# Fitting a minibinder to a CoA pyrophosphatase

A greasy leucine follows a pair of arginines on a loop of our target, a CoA pyrophosphatase from Actinomycetes. Nearby strands and loops complete the site, which faces a helical minibinder of 66 residues.

Target sequence: MHDRTVAPAQQLARLVESPAPGRWGWSALPRATEGEHRRLRPSAVLVLAAPSGDGDLAFLLVQRSRRMHHHPGELSFPGGGIDPGEGPVEAALRECREETGLIVPPQHVLGTLPALHVRVSGNVVTPVLAWSPHEVHEHGPAEARDLESDAVGWFSRHRLAHPDRRVMVADGKGFTGPGFLTDGGVIWGFTGNVLDWILRETGWERPWDGGRTHRISP

Starting binder: SLADEFAEEVKKAGKNVTEDQIDELFFKYEDKIEEAGGSDEAFGALLNAYVNALIEARKAKAEREQ

Co-folded model of the target and the binder:
């Protein structure tokens, strides 16, 4: 079943036209008033999607560790700090190239989503949304050991939205938020919040049990 | 809007405004938004204005030194 009436790229593009972030969950959280509250770090991430066959699509994520049994590895969008002389789009594309080797032309950028303050790290993160028209394979034959150093992967909408994979994540340190169970670990935190918002605002979200909790331990 | 007021205060600080000064102004206006009943839209607008202000300050500094 791969016949869709509305192209996924068009649905994603609509997100940047009505940038009401809803509940990012972090922008209004209070913090203690120490000197570190006064240090902000402008950052950008690339939220890159591509067709993955049969009318589905996948998102590009990077994992810094190999297998996560011992410490569930953090899966995140490519991204990092905005360097002097560049804006959020340039930073997101540069970081994607550096972290994954993929060169995403600026013409594939759909736009930016509203910035989000990750208060625990001081990052003010601009998500840069992009669509690559070239079909990709989610964890398919390309997951051979040649990706060991960067652990780059494509995570399909179908699996991310699957109710059995949706959880609330608690870190035991005050964070509680939406998450996604994957074979490579748990997507949570900033990355989880962005994906959760995308699924909800596009209408791709399936009903899931928000009472099911997954704990992340140090 | 409070985000527009933030941007105007950055401009009033002049071409030599520092990133620390921009951060201080951000927290001042974040507090103002909270006192006014705060909305996700208001905080988001302030965050976008902050990113723009920081990038422009970096450009101005680089141009003066080049």
């Amino acid at each position: 079943m791969h016949d869709r009436t509305v192209a996924p790229a068009q649905q994603l593009a609509r997100l940047v036209e009505s940038p009401a972030p809803g509940r990012w969950g972090w922008s209004a959280l209070p913090r203690a008033t120490e000197g570190e509250h006064r240090r902000l770090r402008p950052s950008a991430v690339l939220v890159l999607a591509a067709p993955s066959g049969d009318g589905d699509l996948a998102f590009l994520l990077v994992q810094r560790s190999r297998r996560m049994h011992h410490h569930p590895g953090e899966l995140s969008f490519p991204g990092g700090g905005i360097d002097p002389g560049e804006g959020p789009v340039e930073a997101a594309l540069r970081e994607c190239r550096e972290e994954t080797g993929l060169i995403v032309p600026p013409q594939h950028v759909l736009g930016t989503l509203p910035a989000l303050h990750v208060r625990v790290s001081g990052n003010v993160v601009t998500p840069v949304l992009a669509w690559s028209p070239h079909e990709v394979h989610e964890h398919g034959p390309a997951e051979a050991r040649d990706l060991e150093s960067d652990a780059v992967g494509w995570f399909s909408r179908h699996r991310l939205a699957h109710p059995d994979r949706r959880v609330m994540v608690a870190d035991g340190k005050g964070f509680t938020g939406p998450g996604f169970l994957t074979d490579g670990g748990v997507i949570w935190g900033f990355t989880g919040n962005v994906l959760d918002w995308i699924l909800r605002e596009t209408g791709w979200e399936r009903p899931w049990d928000g009472g099911r909790t997954h704990r992340i331990s140090p | 809007s409070l985000a527009d007021e933030f941007a105007e205060e950055v401009k009033k600080a002049g071409k030599n405004v520092t990133e620390d000064q921009i951060d201080e102004l951000f927290f001042k206006y974040e507090d103002k938004i909270e006192e006014a009943g705060g909305s996700d839209e208001a905080f988001g607008a302030l965050l976008n204005a902050y990113v723009n202000a920081l990038i422009e300050a970096r450009k101005a500094k680089a141009e003066r030194e080049q």

All structures and binding effects here are computed, and none has been tested by experiment.

The binder starts with its second helix against the target's L40 loop, and its third helix running from the target's A115 toward P42 and I82. Each trial edits the incumbent, the best design so far, and is judged against it.

## Trial 1

Problem: If we make F27L, do we lose affinity?

Solution: Yes, predicted affinity falls steeply. The binder's F27, on helix 2, rests against target R38 and L40. With leucine, the binder has no reliable placement. Both side chains are hydrophobic, so the broad, flat ring probably matters.

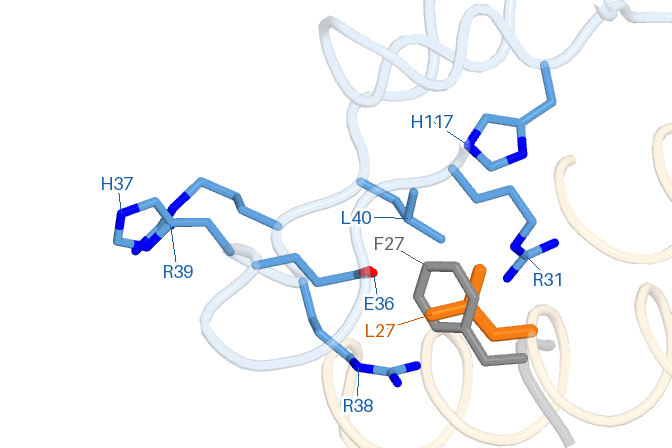
F27L near target R38 and L40, with the old side chain gray, the new one orange and target residues blue. These views use one predicted model apiece and draw its polar contacts as dashes; only those that persist from model to model count as bonds in the text.

## Trial 2

Problem: Could you tell me whether R58I binds more tightly or more loosely than the incumbent?

Solution: Far more loosely, by prediction. From helix 3, the binder's R58 hydrogen-bonds to the backbone of target I82. Isoleucine's side chain cannot donate that bond, which may explain why the modeled complex becomes uncertain.

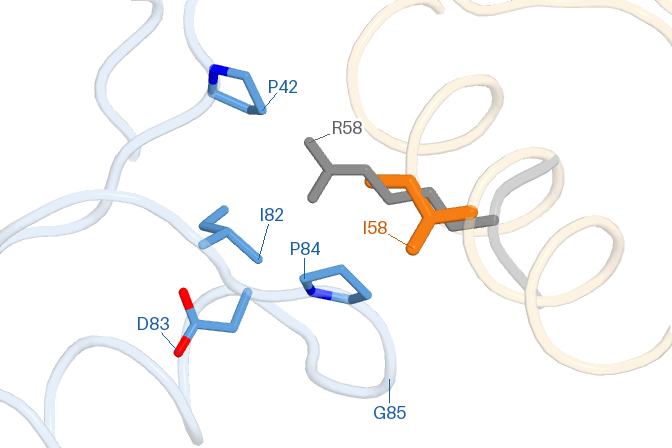
R58I, overlaid on the earlier pose, near target I82 and D83.

## Trial 3

Problem: I55R: keep or toss?

Solution: Toss; predicted binding worsens greatly. The binder's I55, on helix 3, touches target P88, and the arginine variant finds no dependable fit. A long, charged side chain is plausibly a poor partner for proline's nonpolar ring.

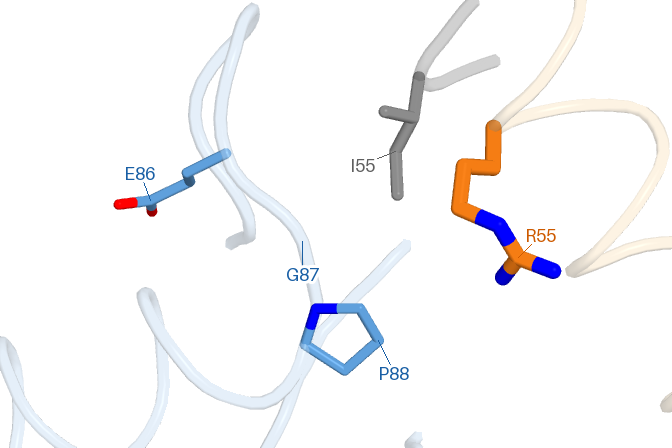
I55R near target E86, G87 and P88.

## Trial 4

Problem: Suppose we are deciding whether to order F26H. Does it bind better or worse than the incumbent?

Solution: Much worse, in the prediction. The binder's F26, on helix 2, helps cover target L40. Histidine keeps a ring, but a smaller and more polar one, and no convincing complex emerges. The leucine seems to need a greasier neighbor.

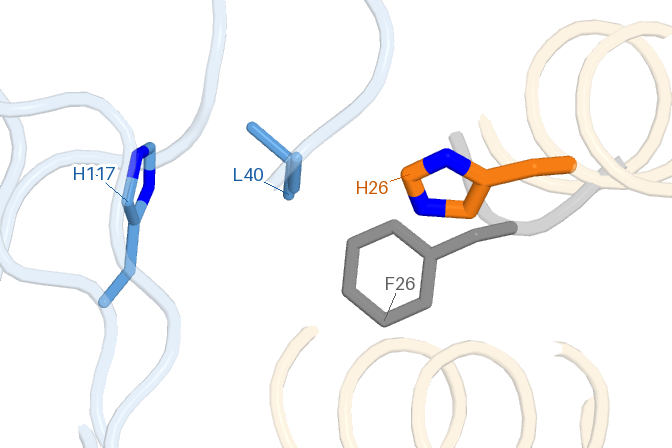
F26H near target L40 and H117.

## Trial 5

Problem: Is the F27E variant a stronger binder?

Solution: No, it is predicted to be far weaker. Glutamate might in principle pair with target R38, but it gives up the ring lying against R38 and L40, and the binder's position becomes doubtful. Opposite charge apparently cannot replace that packing.

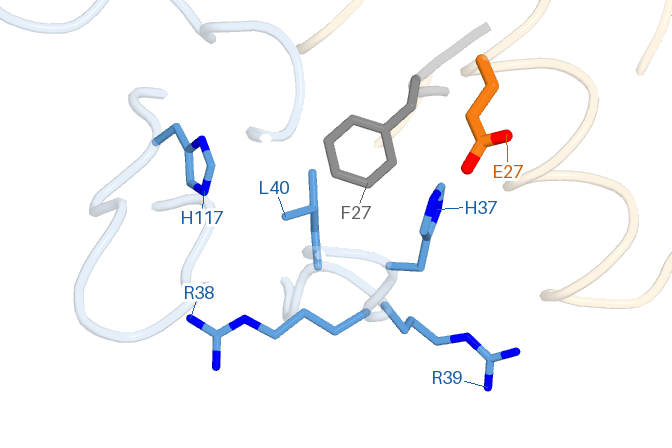
F27E near target R38, R39 and L40.

## Trial 6

Problem: Does E30K cost us affinity?

Solution: Yes, predicted affinity falls. The binder's E30, on helix 2, forms a salt bridge with target R119. Lysine instead touches target L29 and hydrogen-bonds to the backbone of P30, and the binder shifts.

Binder D23 gains a salt bridge to target R39, and binder F26 meets target L29. However, D23 stops packing against target L40, and binder Y50 leaves target V124. Reversing the charge likely removes an anchor that keeps the helices aligned.

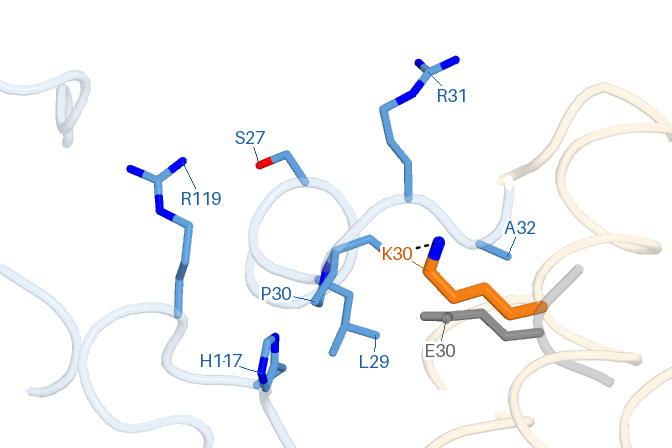
E30K near target L29, P30 and R119.

## Trial 7

Problem: Would you expect D40Y to bind more tightly or more loosely than the incumbent?

Solution: Much more loosely, the prediction says. The binder's D40, on helix 3, only grazes target P21, G22, R23 and S27, yet tyrosine leaves no trustworthy pose. Such faint contacts do not explain the loss, though added bulk or the missing charge could contribute.

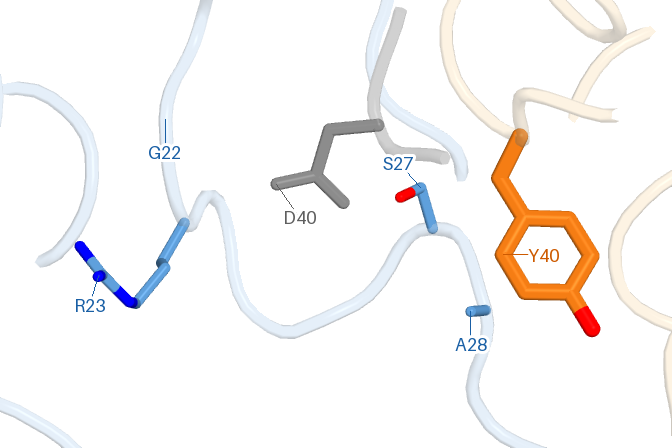
D40Y, overlaid on the earlier pose, near target G22, R23 and S27.

## Trial 8

Problem: For binding, do we keep or toss F27N?

Solution: Toss; computed binding is far poorer. A small amide replaces the ring against target R38 and L40, and again the binder does not settle. Nonpolar, acidic and neutral polar replacements all fall short, which points to a need for an aromatic ring.

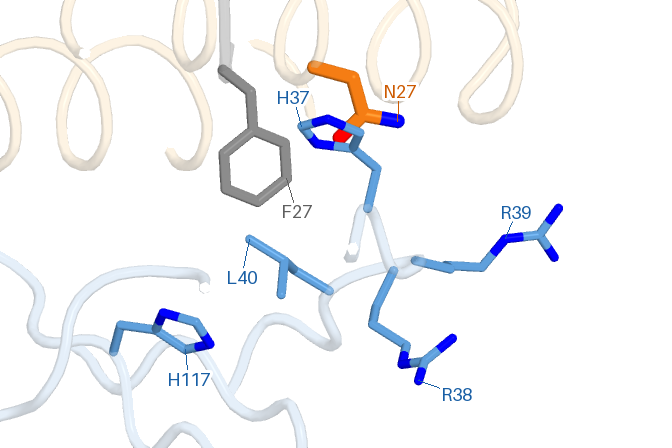
F27N near target H37, R38 and L40.

## Trial 9

Problem: Before ordering Y50H, should we expect better or worse binding?

Solution: Worse; predicted binding drops sharply. The binder's Y50, on helix 3, spans target L40 and V124. With histidine, the docking is unreliable. As at binder position 26, the smaller polar ring seems ill suited to covering aliphatic side chains.

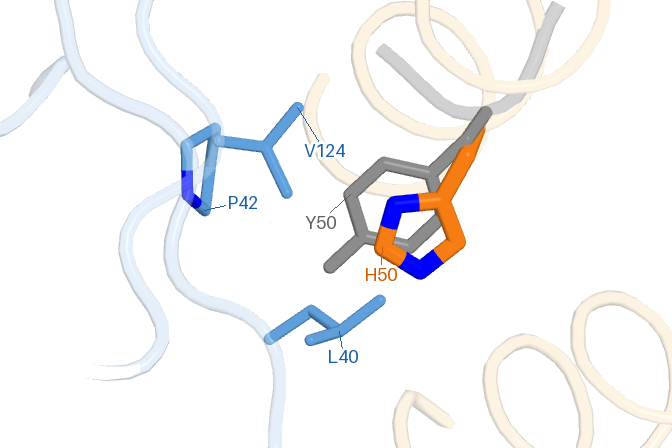
Y50H near target L40, P42 and V124.

## Trial 10

Problem: Does L2F/V17I/E30I make a stronger binder?

Solution: No, the prediction is weaker. Binder positions 2, on helix 1, and 17, in a loop, have no lasting target contact before or after. I30 gives up the salt bridge to target R119 and merely brushes P30 and A32.

Binder D23, F27 and D40 gain contacts with target R39, P30 and G22, respectively. But D23 and F27 stop packing against target L40, and binder L47 loses target H117. E30I is the natural suspect, given trial 6, although this combination cannot isolate it.

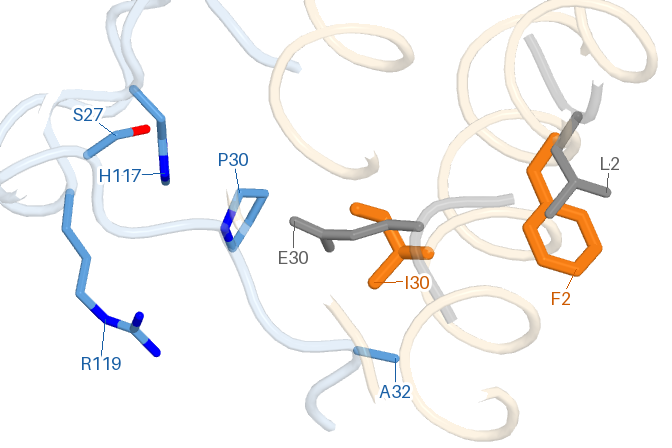
E30I and L2F, shown with target P30, A32 and R119.

## Trial 11

Problem: If we make E34S/F43Y/L47F, do we lose affinity?

Solution: No, we gain predicted affinity, and this variant becomes the incumbent. Binder position 34, on helix 2, stays clear of the target. On helix 3, Y43 skims target R119, where F43 had no stable contact. F47 keeps the leucine's contacts with target A115, L116 and H117, but loses V124.

Target H117 also gains packing from binder F26 and a hydrogen bond from binder E30. Closer engagement of this histidine may explain the gain, but no single edit can take the credit.

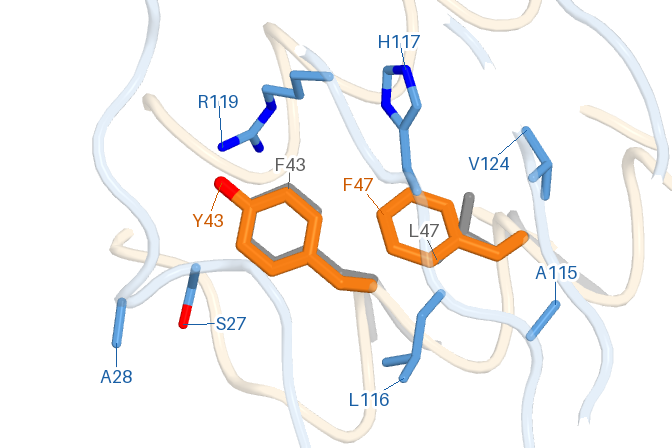
L47F and F43Y near target A115, L116, H117 and R119.

## Trial 12

Problem: Can you say whether E30F/Y43W/G44M binds more tightly or more loosely than the incumbent?

Solution: Far more loosely, as modeled, with no credible placement. Phenylalanine cannot reproduce binder E30's hydrogen bond to target H117 or its salt bridge to R119. The other edits add bulk where binder Y43 lightly touches target R119, and binder G44 skims target P114 and A115. Lost polar bonds, crowding or both could be responsible.

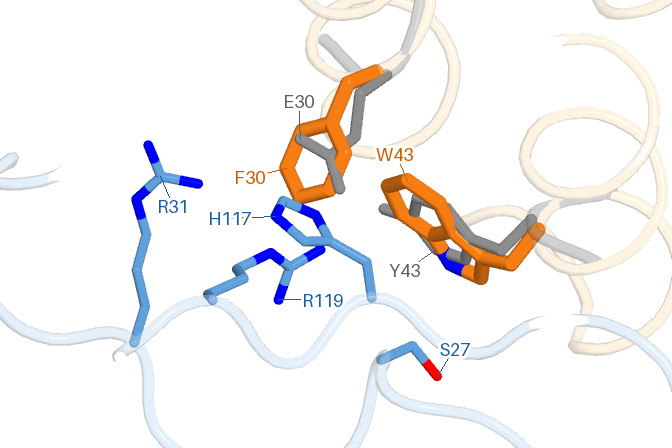
E30F and Y43W, overlaid on the earlier pose, near target H117 and R119.

## Trial 13

Problem: Is F47W one to keep or to toss?

Solution: Toss; predicted binding deteriorates badly. The binder's F47 lies against target A115, L116 and H117, whereas the tryptophan variant cannot be positioned with confidence. Its double ring may be too large for the space beside this stretch.

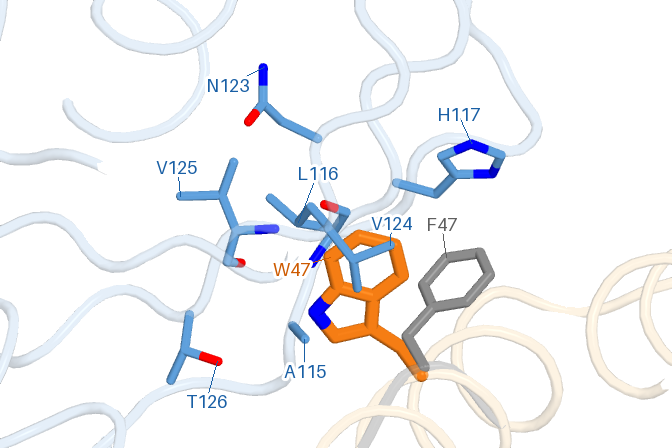
F47W, overlaid on the earlier pose, near target A115, L116 and H117.

## Trial 14

Problem: We are considering an order for R58K. Does it bind better or worse than the incumbent?

Solution: Far worse, by prediction. Lysine preserves the positive charge, yet the complex is as unresolved as it is with isoleucine. The hydrogen bond to target I82's backbone probably depends on arginine's longer reach and flat guanidinium group.

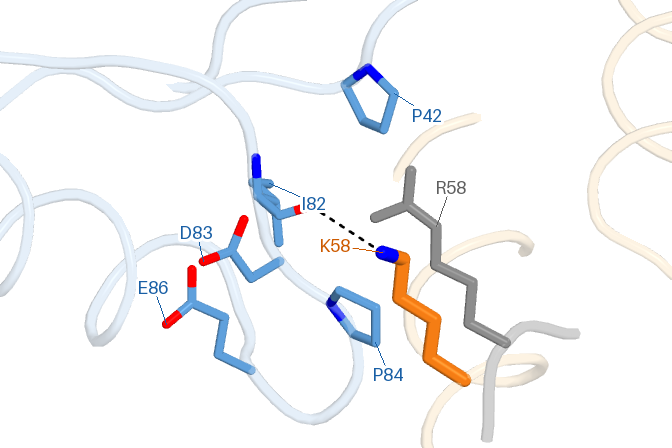
R58K near target I82, D83 and E86.

## Trial 15

Problem: Is the F27Y variant a stronger binder?

Solution: Yes, it is predicted to be stronger, and it becomes the incumbent. The binder's F27 packs only against target L40 at this stage. Y27 retains that contact, adds H37 and H117, and hydrogen-bonds to the backbone of R38. Elsewhere, binder D40 bonds to target R23's backbone, and binder Y50 reaches target P42.

Tyrosine keeps the ring that leucine, glutamate and asparagine lack, and its hydroxyl likely helps fasten that ring to the loop.

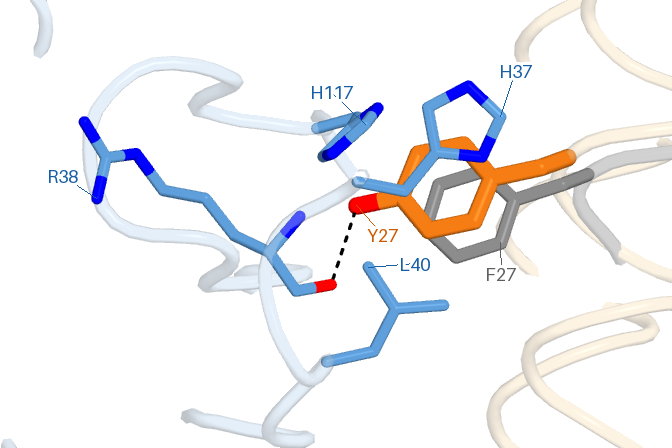
F27Y near target H37, R38, L40 and H117.

## Trial 16

Problem: Do we give up affinity by making F47A?

Solution: No, predicted affinity rises, and the edit joins the incumbent. Of the phenylalanine's target partners, A115, L116 and H117, alanine retains only A115. Binder D20 also loses a salt bridge to target R39, and binder D40 its bond to target R23's backbone.

These losses do not explain the gain. Perhaps a small side chain lets the rest of the interface sit more comfortably.

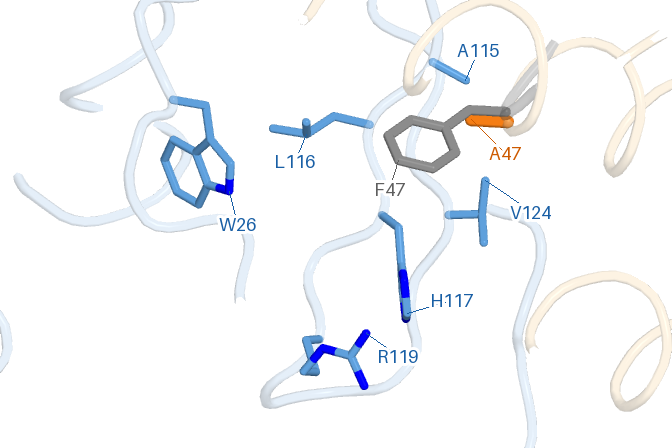
F47A near target A115, L116 and H117.

## Trial 17

Problem: Would you tell me whether A47L binds more tightly or more loosely than the incumbent?

Solution: Much more loosely, according to the prediction. Leucine, the starting residue here, reaches beyond target A115 to W26, L116, H117 and V124. Meanwhile, binder Y27 loses its packing against target H117, binder E30 its hydrogen bond to H117, and binder Y50 its contact with target P42.

Leucine seems to win local contacts at its neighbors' expense. Shape probably matters alongside size, since the larger phenylalanine allows those same neighboring contacts.

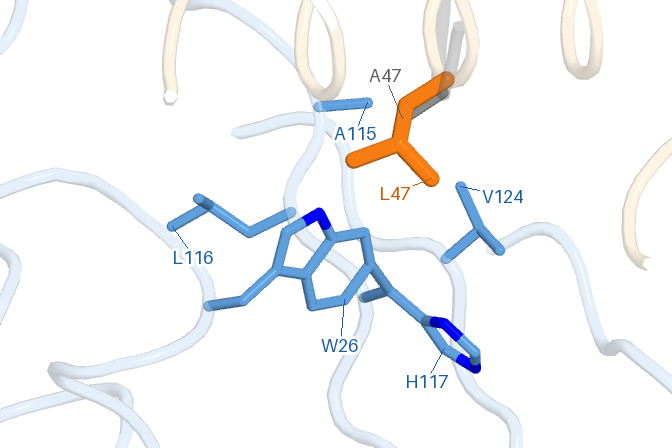
A47L near target W26, A115, H117 and V124.

## The resulting design

The best design comes from trial 16 and carries F27Y/E34S/F43Y/L47A relative to the start. Its predicted binding is far better than the starting binder's, and its interface is modeled with confidence.

Final binder: SLADEFAEEVKKAGKNVTEDQIDELFYKYEDKISEAGGSDEAYGALANAYVNALIEARKAKAEREQ

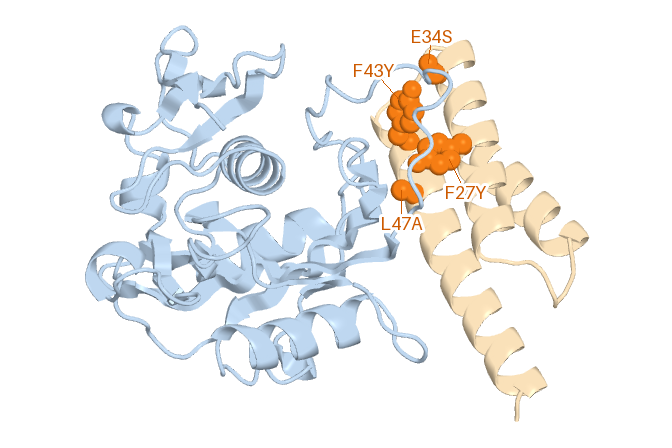
The final complex, with the target pale blue, the binder pale orange and side chains that differ from the start as orange spheres.

## What this target wants

The predictions favor large aromatic rings around target L40, supplied by binder F26, Y27 and Y50. F26 and Y27 also meet target H117, while Y50 extends to target P42 and V124. They disfavor histidine at 26 or 50, and leucine, glutamate or asparagine at 27, where tyrosine does best.

They also favor specific polar partners: binder E30 for target H117 and R119, and binder R58 for the backbone of target I82. Lysine is a poor substitute at either position. The final model adds target backbone hydrogen bonds from binder D23 to L40, D40 to W24 and G25, and N48 to A115, with binder L54 resting on target P42. Edits at 23, 48 and 54 remain untried.

Finally, the predictions favor alanine at binder position 47, opposite target A115, and argue against leucine or tryptophan there, tyrosine at 40 and arginine at 55. An added contact appears most useful when it leaves the network around target L40 and H117 intact.